# Antibody edits against a frog pyrin domain

A lysine on a helix of this target stands out because it faces a cluster of acidic side chains in the starting antibody. The target is a pyrin domain-containing protein from Neobatrachia, possibly just one domain of it, and the binder is an antibody Fv. All structures and changes in binding described here are a computational model's predictions, not observations.

Target sequence: MGLTVRDALVYALENLEKMGFKKFRNKLPEIEVKPNYRRIPRGKLEDKDWGDVADLIREYYKDVYGVEVTLEVLDKINEKKVAEDLQKQLQNGNRMP

Starting design: VH: QVQLVQSGGGVVQPGRSLKLSCLASGYFFTYSYMNWVKQRPGRGLEWIGRIDFSDGETHYNQDFKDRFTISRDKSKNTLYLQMNSLRPEDTAVYYCARDTGYVSTDWGQGTLVTVSS VL: DIQMTQSPSTLSASVGDRVTITCKASENIGDILSWYQQKPGKAPKLLIYGASDLLTGVPSRFSGSGSGTDFTLTISSLQPDDFATYYCGQGNHGSRTFGQGTKVEVK

Computed backbone of the complex, before any changes:
């Protein structure tokens, strides 16, 4: 069984330092999304942990677009290494360690 | 939505070279892997290789790596396929494709290359 | 390289039929398998990733199953729009290979 999208998102968010994760939650409701999707309301993200945020991303955007949204937010908060690692992890079909 | 618009195809003689282009536009695609895929008339899909659009790292199908080179220009949001020493069996439609993870979620319209004397 | 073998190569079917296409990998690829649809003169279109996960916007009559080496694409009730060629693709180990394709045509 390969790495699930949920697992990859959680792993990426867990690798953010405390301030980085706070920036992620703050930036996520601000990004522009494709016309047939809606942004996650800021109130839904208050006090949410990595798993909750990953689940919200997947609820609003599904797996494929959810990954793209996550990568964009990571880039915009200057967490480029985490974004690159997420991209490569999903490209290679990495298994959980 | 990412849009991939291809150009650069045509009819060429055996032994010549051709460079195909794939212009990417639309939503965020900075961390995408980009692929070239060959499809001969009436045949299936054959992966040529990919490039990490962010850092330029490439990986090739061994059948193509000696004559074909994938590159990109970040400032122009363009993916390239350089094809050298072209042969009649290179006659095909060539697709560029953008990946999310290991799947190709966006495809260009295809570019026909015809190699004939 | 990982070889992907599809069967059948061609399948004749009528609207309303249940259509089943199989794909076998030469080695265990877990669930790192995708299904694509291609119509004449058009680029392939992603339907399914992760062996069984339907891309948003793909009709629910499409489903996928399997893991390891044996995979199946099913169309529960074939519609006119579904006459096309279908490809499986694997992305395990950083390379990409496709099955040879299955053409679903009007009976």
């Amino acid at each position: 069984m390969g790495l699930t999208v949920r697992d990859a998102l959680v792993y990426a968010l867990e690798n953010l330092e405390k301030m980085g994760f706070k920036k992620f939650r703050n930036k996520l409701p601000e990004i522009e999304v494709k016309p047939n999707y809606r942004r996650i309301p800021r109130g839904k993200l208050e006090d949410k942990d990595w798993g909750d945020v990953a689940d919200l991303i997947r609820e609003y955007y599904k797996d494929v677009y959810g990954v793209e949204v996550t990568l964009e937010v990571l880039d915009k908060i200057n967490e480029k290494k985490v974004a690159e690692d997420l991209q490569k992890q999903l490209q290679n079909g990495n298994r959980m360690p | 939505q990412v849009q991939l618009v291809q150009s650069g195809g045509g009819v060429v003689q055996p032994g010549r070279s051709l460079k195909l282009s794939c212009l990417a536009s639309g939503y965020f695609f900075t961390y995408s892997y980009m692929n070239w895929v060959k499809q001969r008339p009436g045949r299936g899909l054959e992966w040529i290789g990919r490039i990490d659009f962010s850092d330029g790292e490439t990986h090739y199908n061994q059948d193509f790596k000696d004559r074909f080179t994938i590159s990109r220009d970040k400032s122009k949001n363009t993916l390239y396929l350089q094809m050298n020493s072209l042969r009649p069996e290179d006659t095909a439609v060539y697709y560029c494709a953008r990946d999310t993870g290991y799947v190709s979620t966006d495809w260009g319209q295809g570019t026909l290359v015809t190699v004939s004397s | 390289d990982i070889q992907m073998t599809q069967s059948p190569s061609t399948l004749s079917a009528s609207v309303g039929d249940r259509v089943t296409i199989t794909c076998k990998a030469s080695e265990n690829i877990g669930d790192i398998l995708s299904w694509y649809q291609q119509k004449p003169g058009k680029a392939p279109k992603l339907l399914i990733y992760g062996a069984s996960d339907l891309l948003t916007g793909v009709p629910s009559r499409f489903s996928g199953s399997g893991s390891g080496t044996d995979f199946t694409l099913t169309i529960s009730s074939l519609q006119p729009d579904d006459f096309a060629t279908y490809y499986c693709g694997q992305g395990n180990h950083g390379s990409r290979t496709f099955g040879q394709g299955t053409k679903v045509e009007v009976k």

Numbering runs sequentially along each chain, without an antibody numbering scheme. H: and L: mark the binder's heavy and light chains, and residues without a prefix belong to the target.

The lysine is Lys88, and its partners come from CDR-H2. Elsewhere on the mostly helical site, CDR-H1 stretches from Lys34 across Asp75 to Gln91, CDR-H3 meets Val64 and Glu68, and the light chain reaches Asp63, Val64 and the loop at Gly93. Each candidate is built from and compared with the reference, the best design so far.

## 1. H:Tyr31Ser and H:Thr100Lys

H:Tyr31 in CDR-H1 lies against Asp75, Ala83, Glu84 and Gln87, hydrogen bonding to Asp75 and, through a backbone contact, to Gln87. H:Thr100 in CDR-H3 touches Val64, Val67 and Glu68 and hydrogen bonds to the glutamate.

With serine and lysine in their places, the candidate is far less likely to bind, by the model. No reliable pose emerges. Losing the ring and crowding the valines with a long, charged chain could each be responsible.

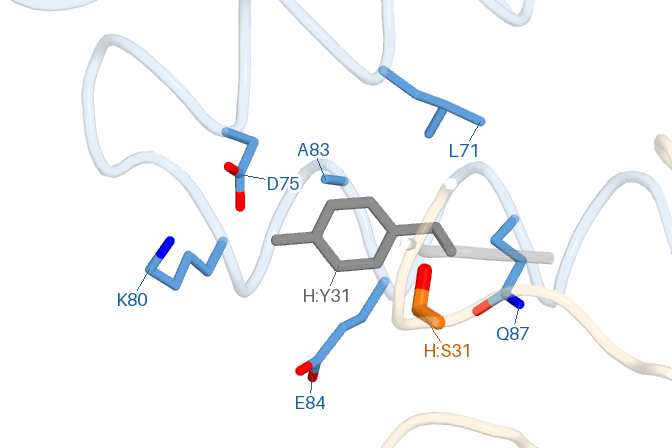
H:Tyr31Ser laid onto the reference pose near Asp75, Ala83, Glu84 and Gln87, with the old side chain gray, the new one orange and target residues blue. Only one of the repeated predictions is pictured each time, with dashes for its possible hydrogen bonds; only those that persist from model to model count as bonds in the text.

## 2. H:Tyr31Phe and L:Asp31Glu

This pair removes the hydroxyl with which H:Tyr31 can bond to Asp75 and lengthens L:Asp31, a CDR-L1 residue with no steady target contact.

The candidate scores below the reference. H:Phe31 rests on Leu71, Asp75, Ala83 and Glu84 but loses the hydrogen bonds to Asp75 and Gln87, and the H:Glu57 salt bridge to Lys88 also disappears. Since L:Glu31 makes no lasting contact either, the missing hydroxyl is the likelier cause.

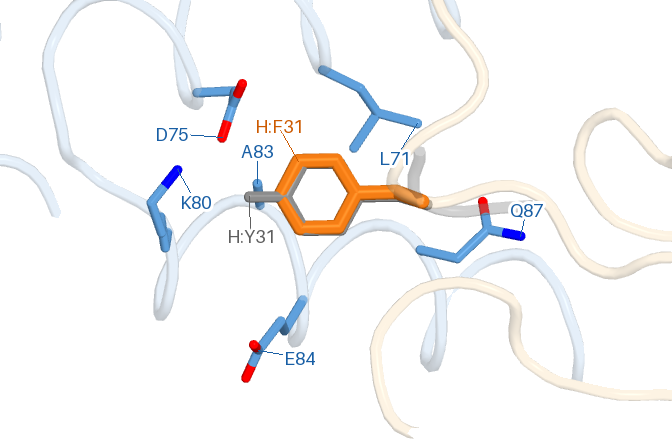
H:Tyr31Phe among Leu71, Asp75, Ala83, Glu84 and Gln87.

## 3. L:Tyr49Phe

The framework residue L:Tyr49 sits against Asp63 and Val64, and this edit takes away only its hydroxyl.

By the model, binding becomes less likely. Phenylalanine keeps both neighbours, but L:Ile32 loses Gly93 and L:Leu55 loses Val64. The hydroxyl may help seat the light chain, though the contacts do not show how.

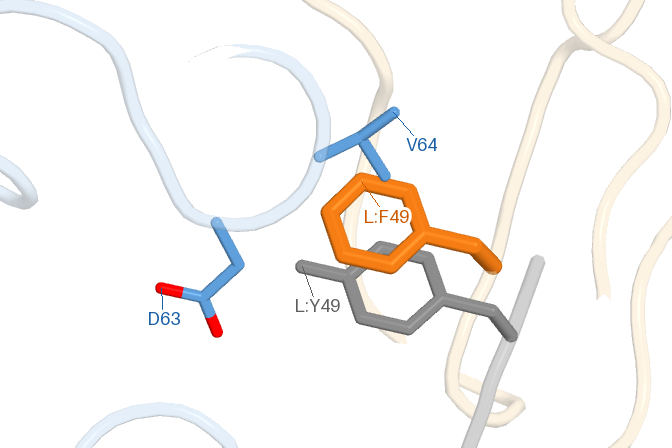
L:Tyr49Phe beside Asp63 and Val64.

## 4. H:Tyr31Leu and L:Asp31Gly

Leucine replaces the H:Tyr31 ring that spans Asp75 to Gln87, while glycine replaces L:Asp31, which has no regular partner on the target.

This candidate scores far below the reference, and the model cannot place it with confidence. Leucine offers neither a flat face nor a hydroxyl, which may matter on this partly polar surface. Glycine could also loosen CDR-L1.

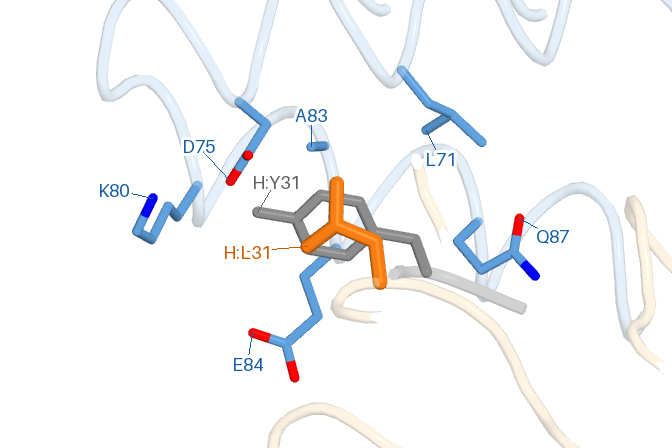
H:Tyr31Leu with Leu71, Asp75, Ala83, Glu84 and Gln87.

## 5. H:Ser32Pro and L:Asn92Gln

Both original residues only graze the target: H:Ser32 in CDR-H1 at Gln87, and L:Asn92 in CDR-L3 at the target's own Asn92.

The edited antibody is much less likely to bind, by the model, and its pose is uncertain. Proline might distort the backbone between the contacting H:Tyr31 and H:Tyr33, but its effect cannot be separated from the glutamine's.

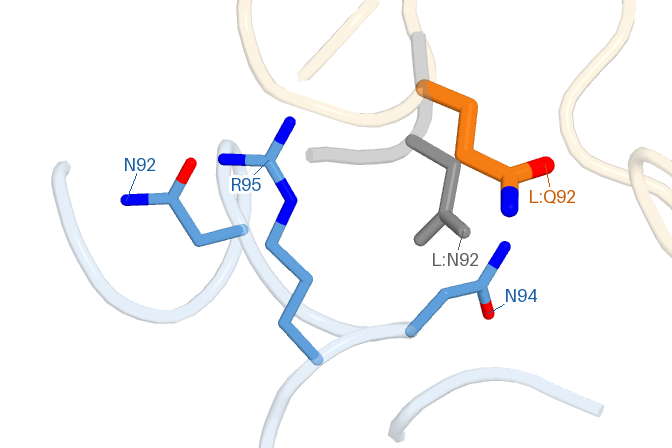
L:Asn92Gln near the target's Asn92, Asn94 and Arg95.

## 6. H:Thr100His

Histidine takes the place of H:Thr100, which nestles against Val64 and Val67 while hydrogen bonding to Glu68.

The result scores below the reference, without a dependable pose. Histidine can also donate a hydrogen bond, so the trouble may be shape, with a ring fitting poorly in a space suited to threonine.

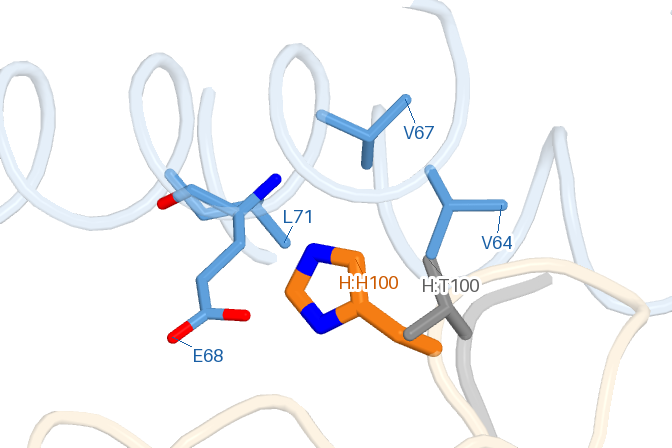
H:Thr100His with Val64, Val67, Glu68 and Leu71.

## 7. H:Ser32Lys

H:Ser32, in faint contact with Gln87, becomes a long, positively charged lysine.

That edit alone makes binding far less likely, by the model, and leaves the pose unresolved. Serine's scant contact explains little of this. A small residue may be needed here to preserve the shape of CDR-H1.

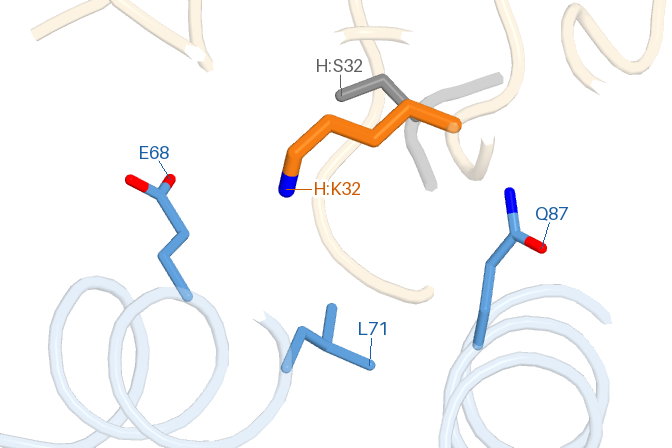
H:Ser32Lys laid onto the reference pose near Glu68, Leu71 and Gln87.

## 8. H:Thr100Asp

Aspartate is close in size to H:Thr100, the partner of Val64, Val67 and Glu68, but carries a negative charge.

The candidate scores well below the reference and finds no convincing pose. A carboxylate would probably repel Glu68 and offer the valines no methyl group. Together with the histidine result, this suggests that both size and chemistry matter here.

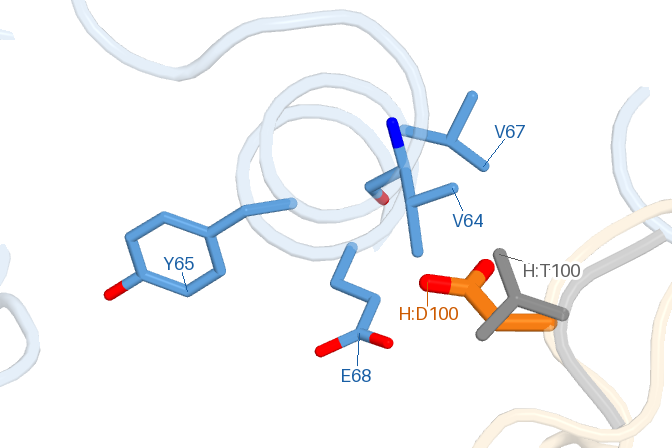
H:Thr100Asp laid onto the reference pose beside Val64, Tyr65, Val67 and Glu68.

## 9. H:Arg98Phe and L:Leu55Ile

H:Arg98 in CDR-H3 forms a salt bridge with Glu68, and L:Leu55 in CDR-L2 leans on Val64. They become phenylalanine and isoleucine.

By the model, this design is far less likely to bind, and its placement is unclear. Phenylalanine cannot pair with the charge on Glu68, making it the stronger suspect, although isoleucine's different branching may contribute.

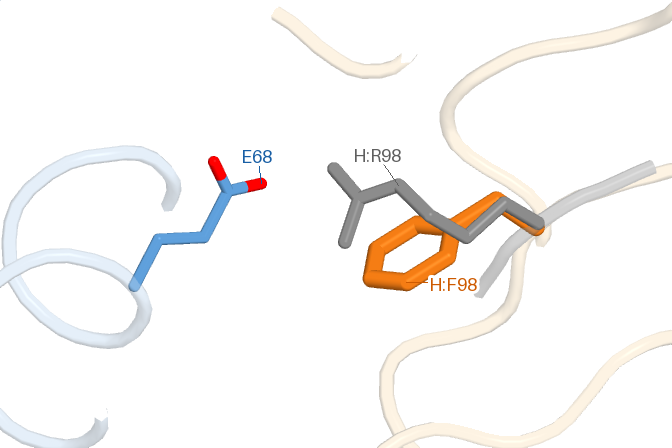
H:Arg98Phe laid onto the reference pose next to Glu68.

## 10. H:Arg98Tyr

Here the arginine that pairs with Glu68 is changed on its own, to tyrosine.

The candidate scores below the reference. H:Tyr98 touches Glu68 and hydrogen bonds to it, and H:Asp52 gains a bond to Gln87. However, H:Thr100 loses both valines and its hydrogen bond to Glu68. A neutral ring seems an incomplete substitute for the positive charge and may displace the loop.

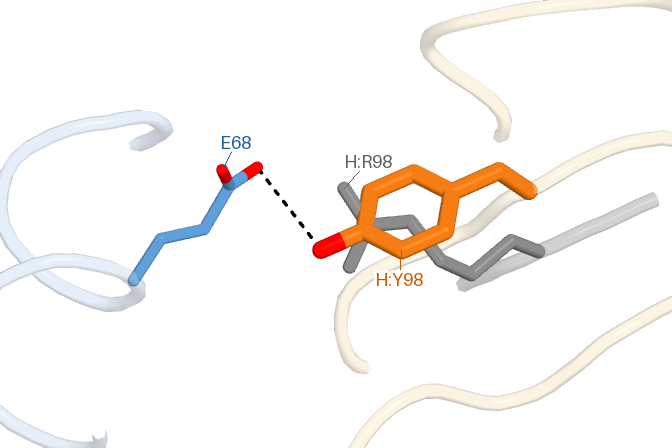
H:Arg98Tyr beside Glu68.

## 11. H:Glu57Gln and H:Tyr102Ile

One edit neutralizes H:Glu57 in CDR-H2, a salt-bridge partner of Lys88. The other puts isoleucine in place of H:Tyr102 in CDR-H3, which brushes Leu90 and Gln91.

The candidate scores about level with the reference and is not carried forward. H:Gln57 has no steady contact, while H:Ile102 settles against Leu90. H:Arg50 loses Gln91, and H:Thr100 loses Val67 and its bond to Glu68. The new hydrophobic contact may offset these losses, or they may cost little here.

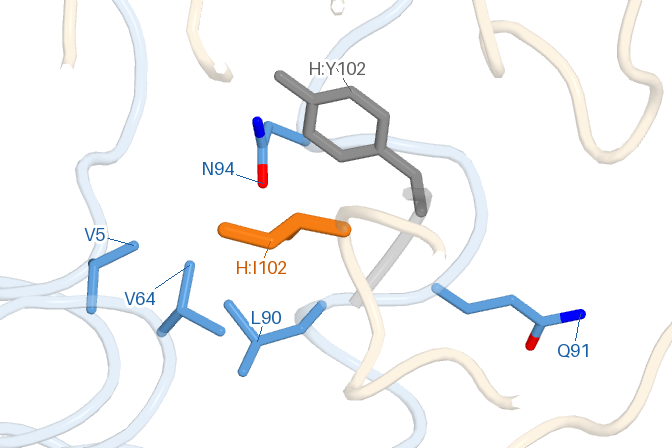
H:Tyr102Ile with Val5, Val64, Leu90, Gln91 and Asn94.

## 12. H:Thr105Val

H:Thr105 in CDR-H3 lies just within reach of Val64 and Glu68. Valine keeps its shape but exchanges the hydroxyl for a methyl group.

This candidate is more likely to bind, by the model, and becomes the reference. Valine's contacts are just as marginal, while H:Asp52 gains a hydrogen bond to Gln87. The local contacts do not explain the gain, though a nonpolar side chain might support the loop better.

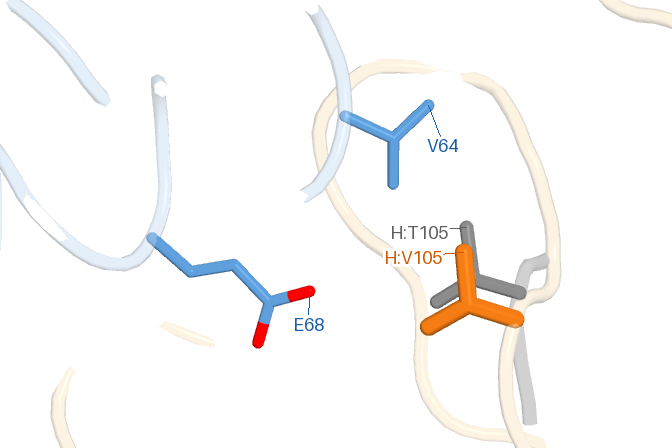
H:Thr105Val near Val64 and Glu68.

## 13. H:Tyr31Arg and H:Ser32Met

In the new reference, H:Tyr31 keeps its earlier partners and also reaches Leu71, while H:Ser32 still skims Gln87. Both receive long, flexible side chains.

The pair scores far below the reference, with no trustworthy pose. Arginine might seem suited to Asp75 and Glu84, but it lacks tyrosine's ring, and methionine may crowd the loop as lysine appeared to. Either could account for the drop.

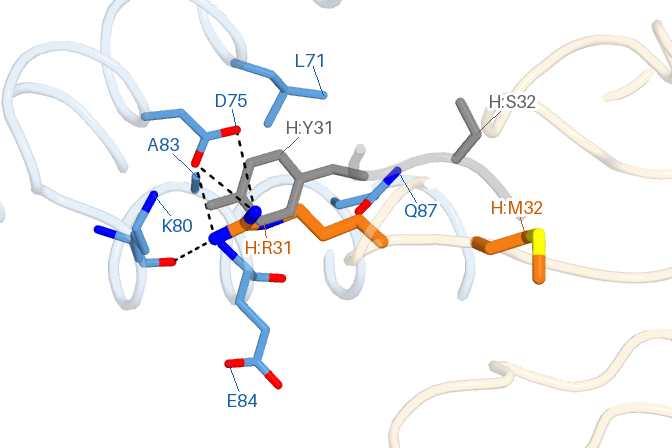
H:Tyr31Arg and H:Ser32Met with Leu71, Asp75, Ala83, Glu84 and Gln87.

## 14. H:Tyr33Phe and H:Glu57Pro

H:Tyr33 in CDR-H1, which rests on Gln87 and Gln91, gives up its hydroxyl. Proline replaces H:Glu57, the partner of Lys88.

By the model, binding is about as likely as before, so the reference stands. H:Phe33 keeps both glutamines and adds Lys88, H:Pro57 makes no stable contact, and L:His93 gains a hydrogen bond to Arg95. The H:Glu57 salt bridge again looks dispensable, and H:33 appears to work mainly through its ring.

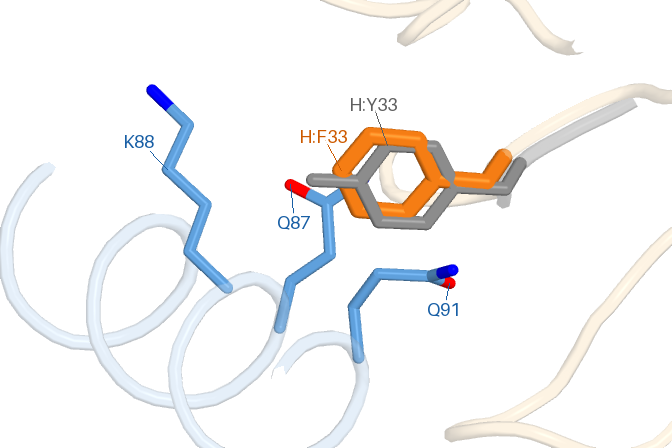
H:Tyr33Phe beside Gln87, Lys88 and Gln91.

## 15. H:Asp52Asn and L:Asn92Tyr

H:Asp52 in CDR-H2, which hydrogen bonds to Gln87 and forms a salt bridge with Lys88, becomes its neutral amide. Tyrosine replaces L:Asn92, which lightly touches the target's Asn92 and Asn94.

The candidate scores above the reference and takes its place, retaining H:Val105. H:Asn52 keeps the Gln87 bond without the salt bridge, and L:Tyr92 only grazes Asn92. Neutralizing the aspartate may ease repulsion within the acidic cluster, or tyrosine may shape CDR-L3. Neither edit is tested alone, so the credit is unresolved.

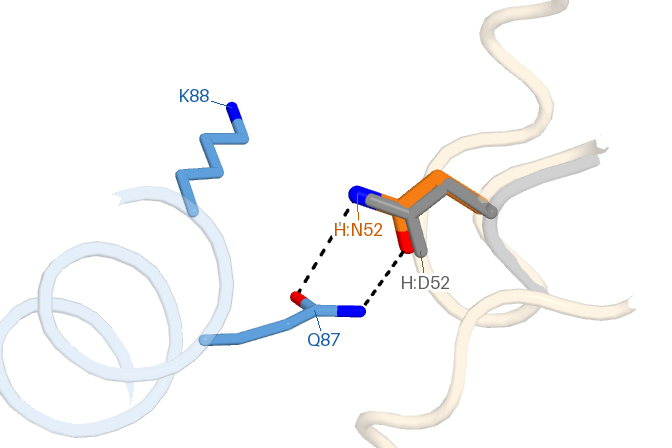
H:Asp52Asn beside Gln87 and Lys88.

## 16. H:Thr100Phe

A large hydrophobic ring replaces H:Thr100, which still contacts Val64 and Val67 and bonds to Glu68.

This design is less likely to bind, by the model. H:Phe100 reaches Val5, Asp63, Val64 and Val67 but abandons Glu68. L:Asp31 picks up Met1, while L:Tyr49 loses Val64 and L:His93 loses a backbone hydrogen bond with Asn92. The extra bulk probably shifts the interface, and the added packing seems not to repay the losses.

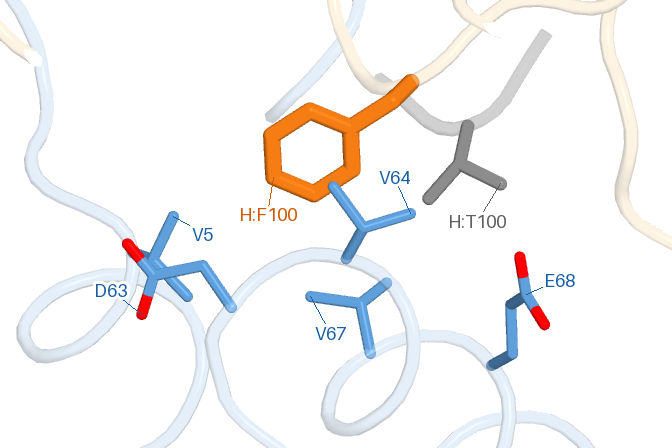
H:Thr100Phe with Val5, Asp63, Val64, Val67 and Glu68.

## What this target wants from a binder

The best design overall is candidate 15, carrying H:Thr105Val, H:Asp52Asn and L:Asn92Tyr. It scores far above the starting design, and its predicted interface is confident.

Final design: VH: QVQLVQSGGGVVQPGRSLKLSCLASGYFFTYSYMNWVKQRPGRGLEWIGRINFSDGETHYNQDFKDRFTISRDKSKNTLYLQMNSLRPEDTAVYYCARDTGYVSVDWGQGTLVTVSS VL: DIQMTQSPSTLSASVGDRVTITCKASENIGDILSWYQQKPGKAPKLLIYGASDLLTGVPSRFSGSGSGTDFTLTISSLQPDDFATYYCGQGYHGSRTFGQGTKVEVK

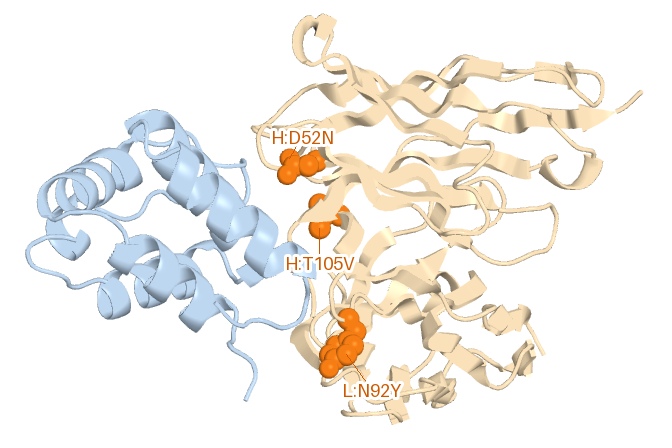
The whole final complex, with the target pale blue, the binder pale orange and the side chains that differ from the start as orange spheres.

The predictions favor a positive charge at H:98 facing Glu68 and a small, neutral hydrogen-bond donor at H:100, where threonine also fits against Val64 and Val67. They favor tyrosine at L:49, over Asp63 and Val64, and nonpolar valine at H:105. Tyrosine also looks best at H:31, combining a ring with a bond to Asp75, although every replacement there comes with a second edit.

The region around Lys88 appears more forgiving. In the final model only H:Asp55 keeps a salt bridge to it, H:Asn52 bonds to Gln87, and H:33 seems to accept tyrosine or phenylalanine. H:Phe28 on Leu71, Glu72 and Asp75, and the backbone bonds from L:His93 and L:Gly94 to Asn92, also form part of the interface but are untested by direct edits.

The predictions argue against bulk or negative charge at H:100, neutral rings at H:98, removing the L:Tyr49 hydroxyl, and long side chains at H:32, however little that serine touches the target.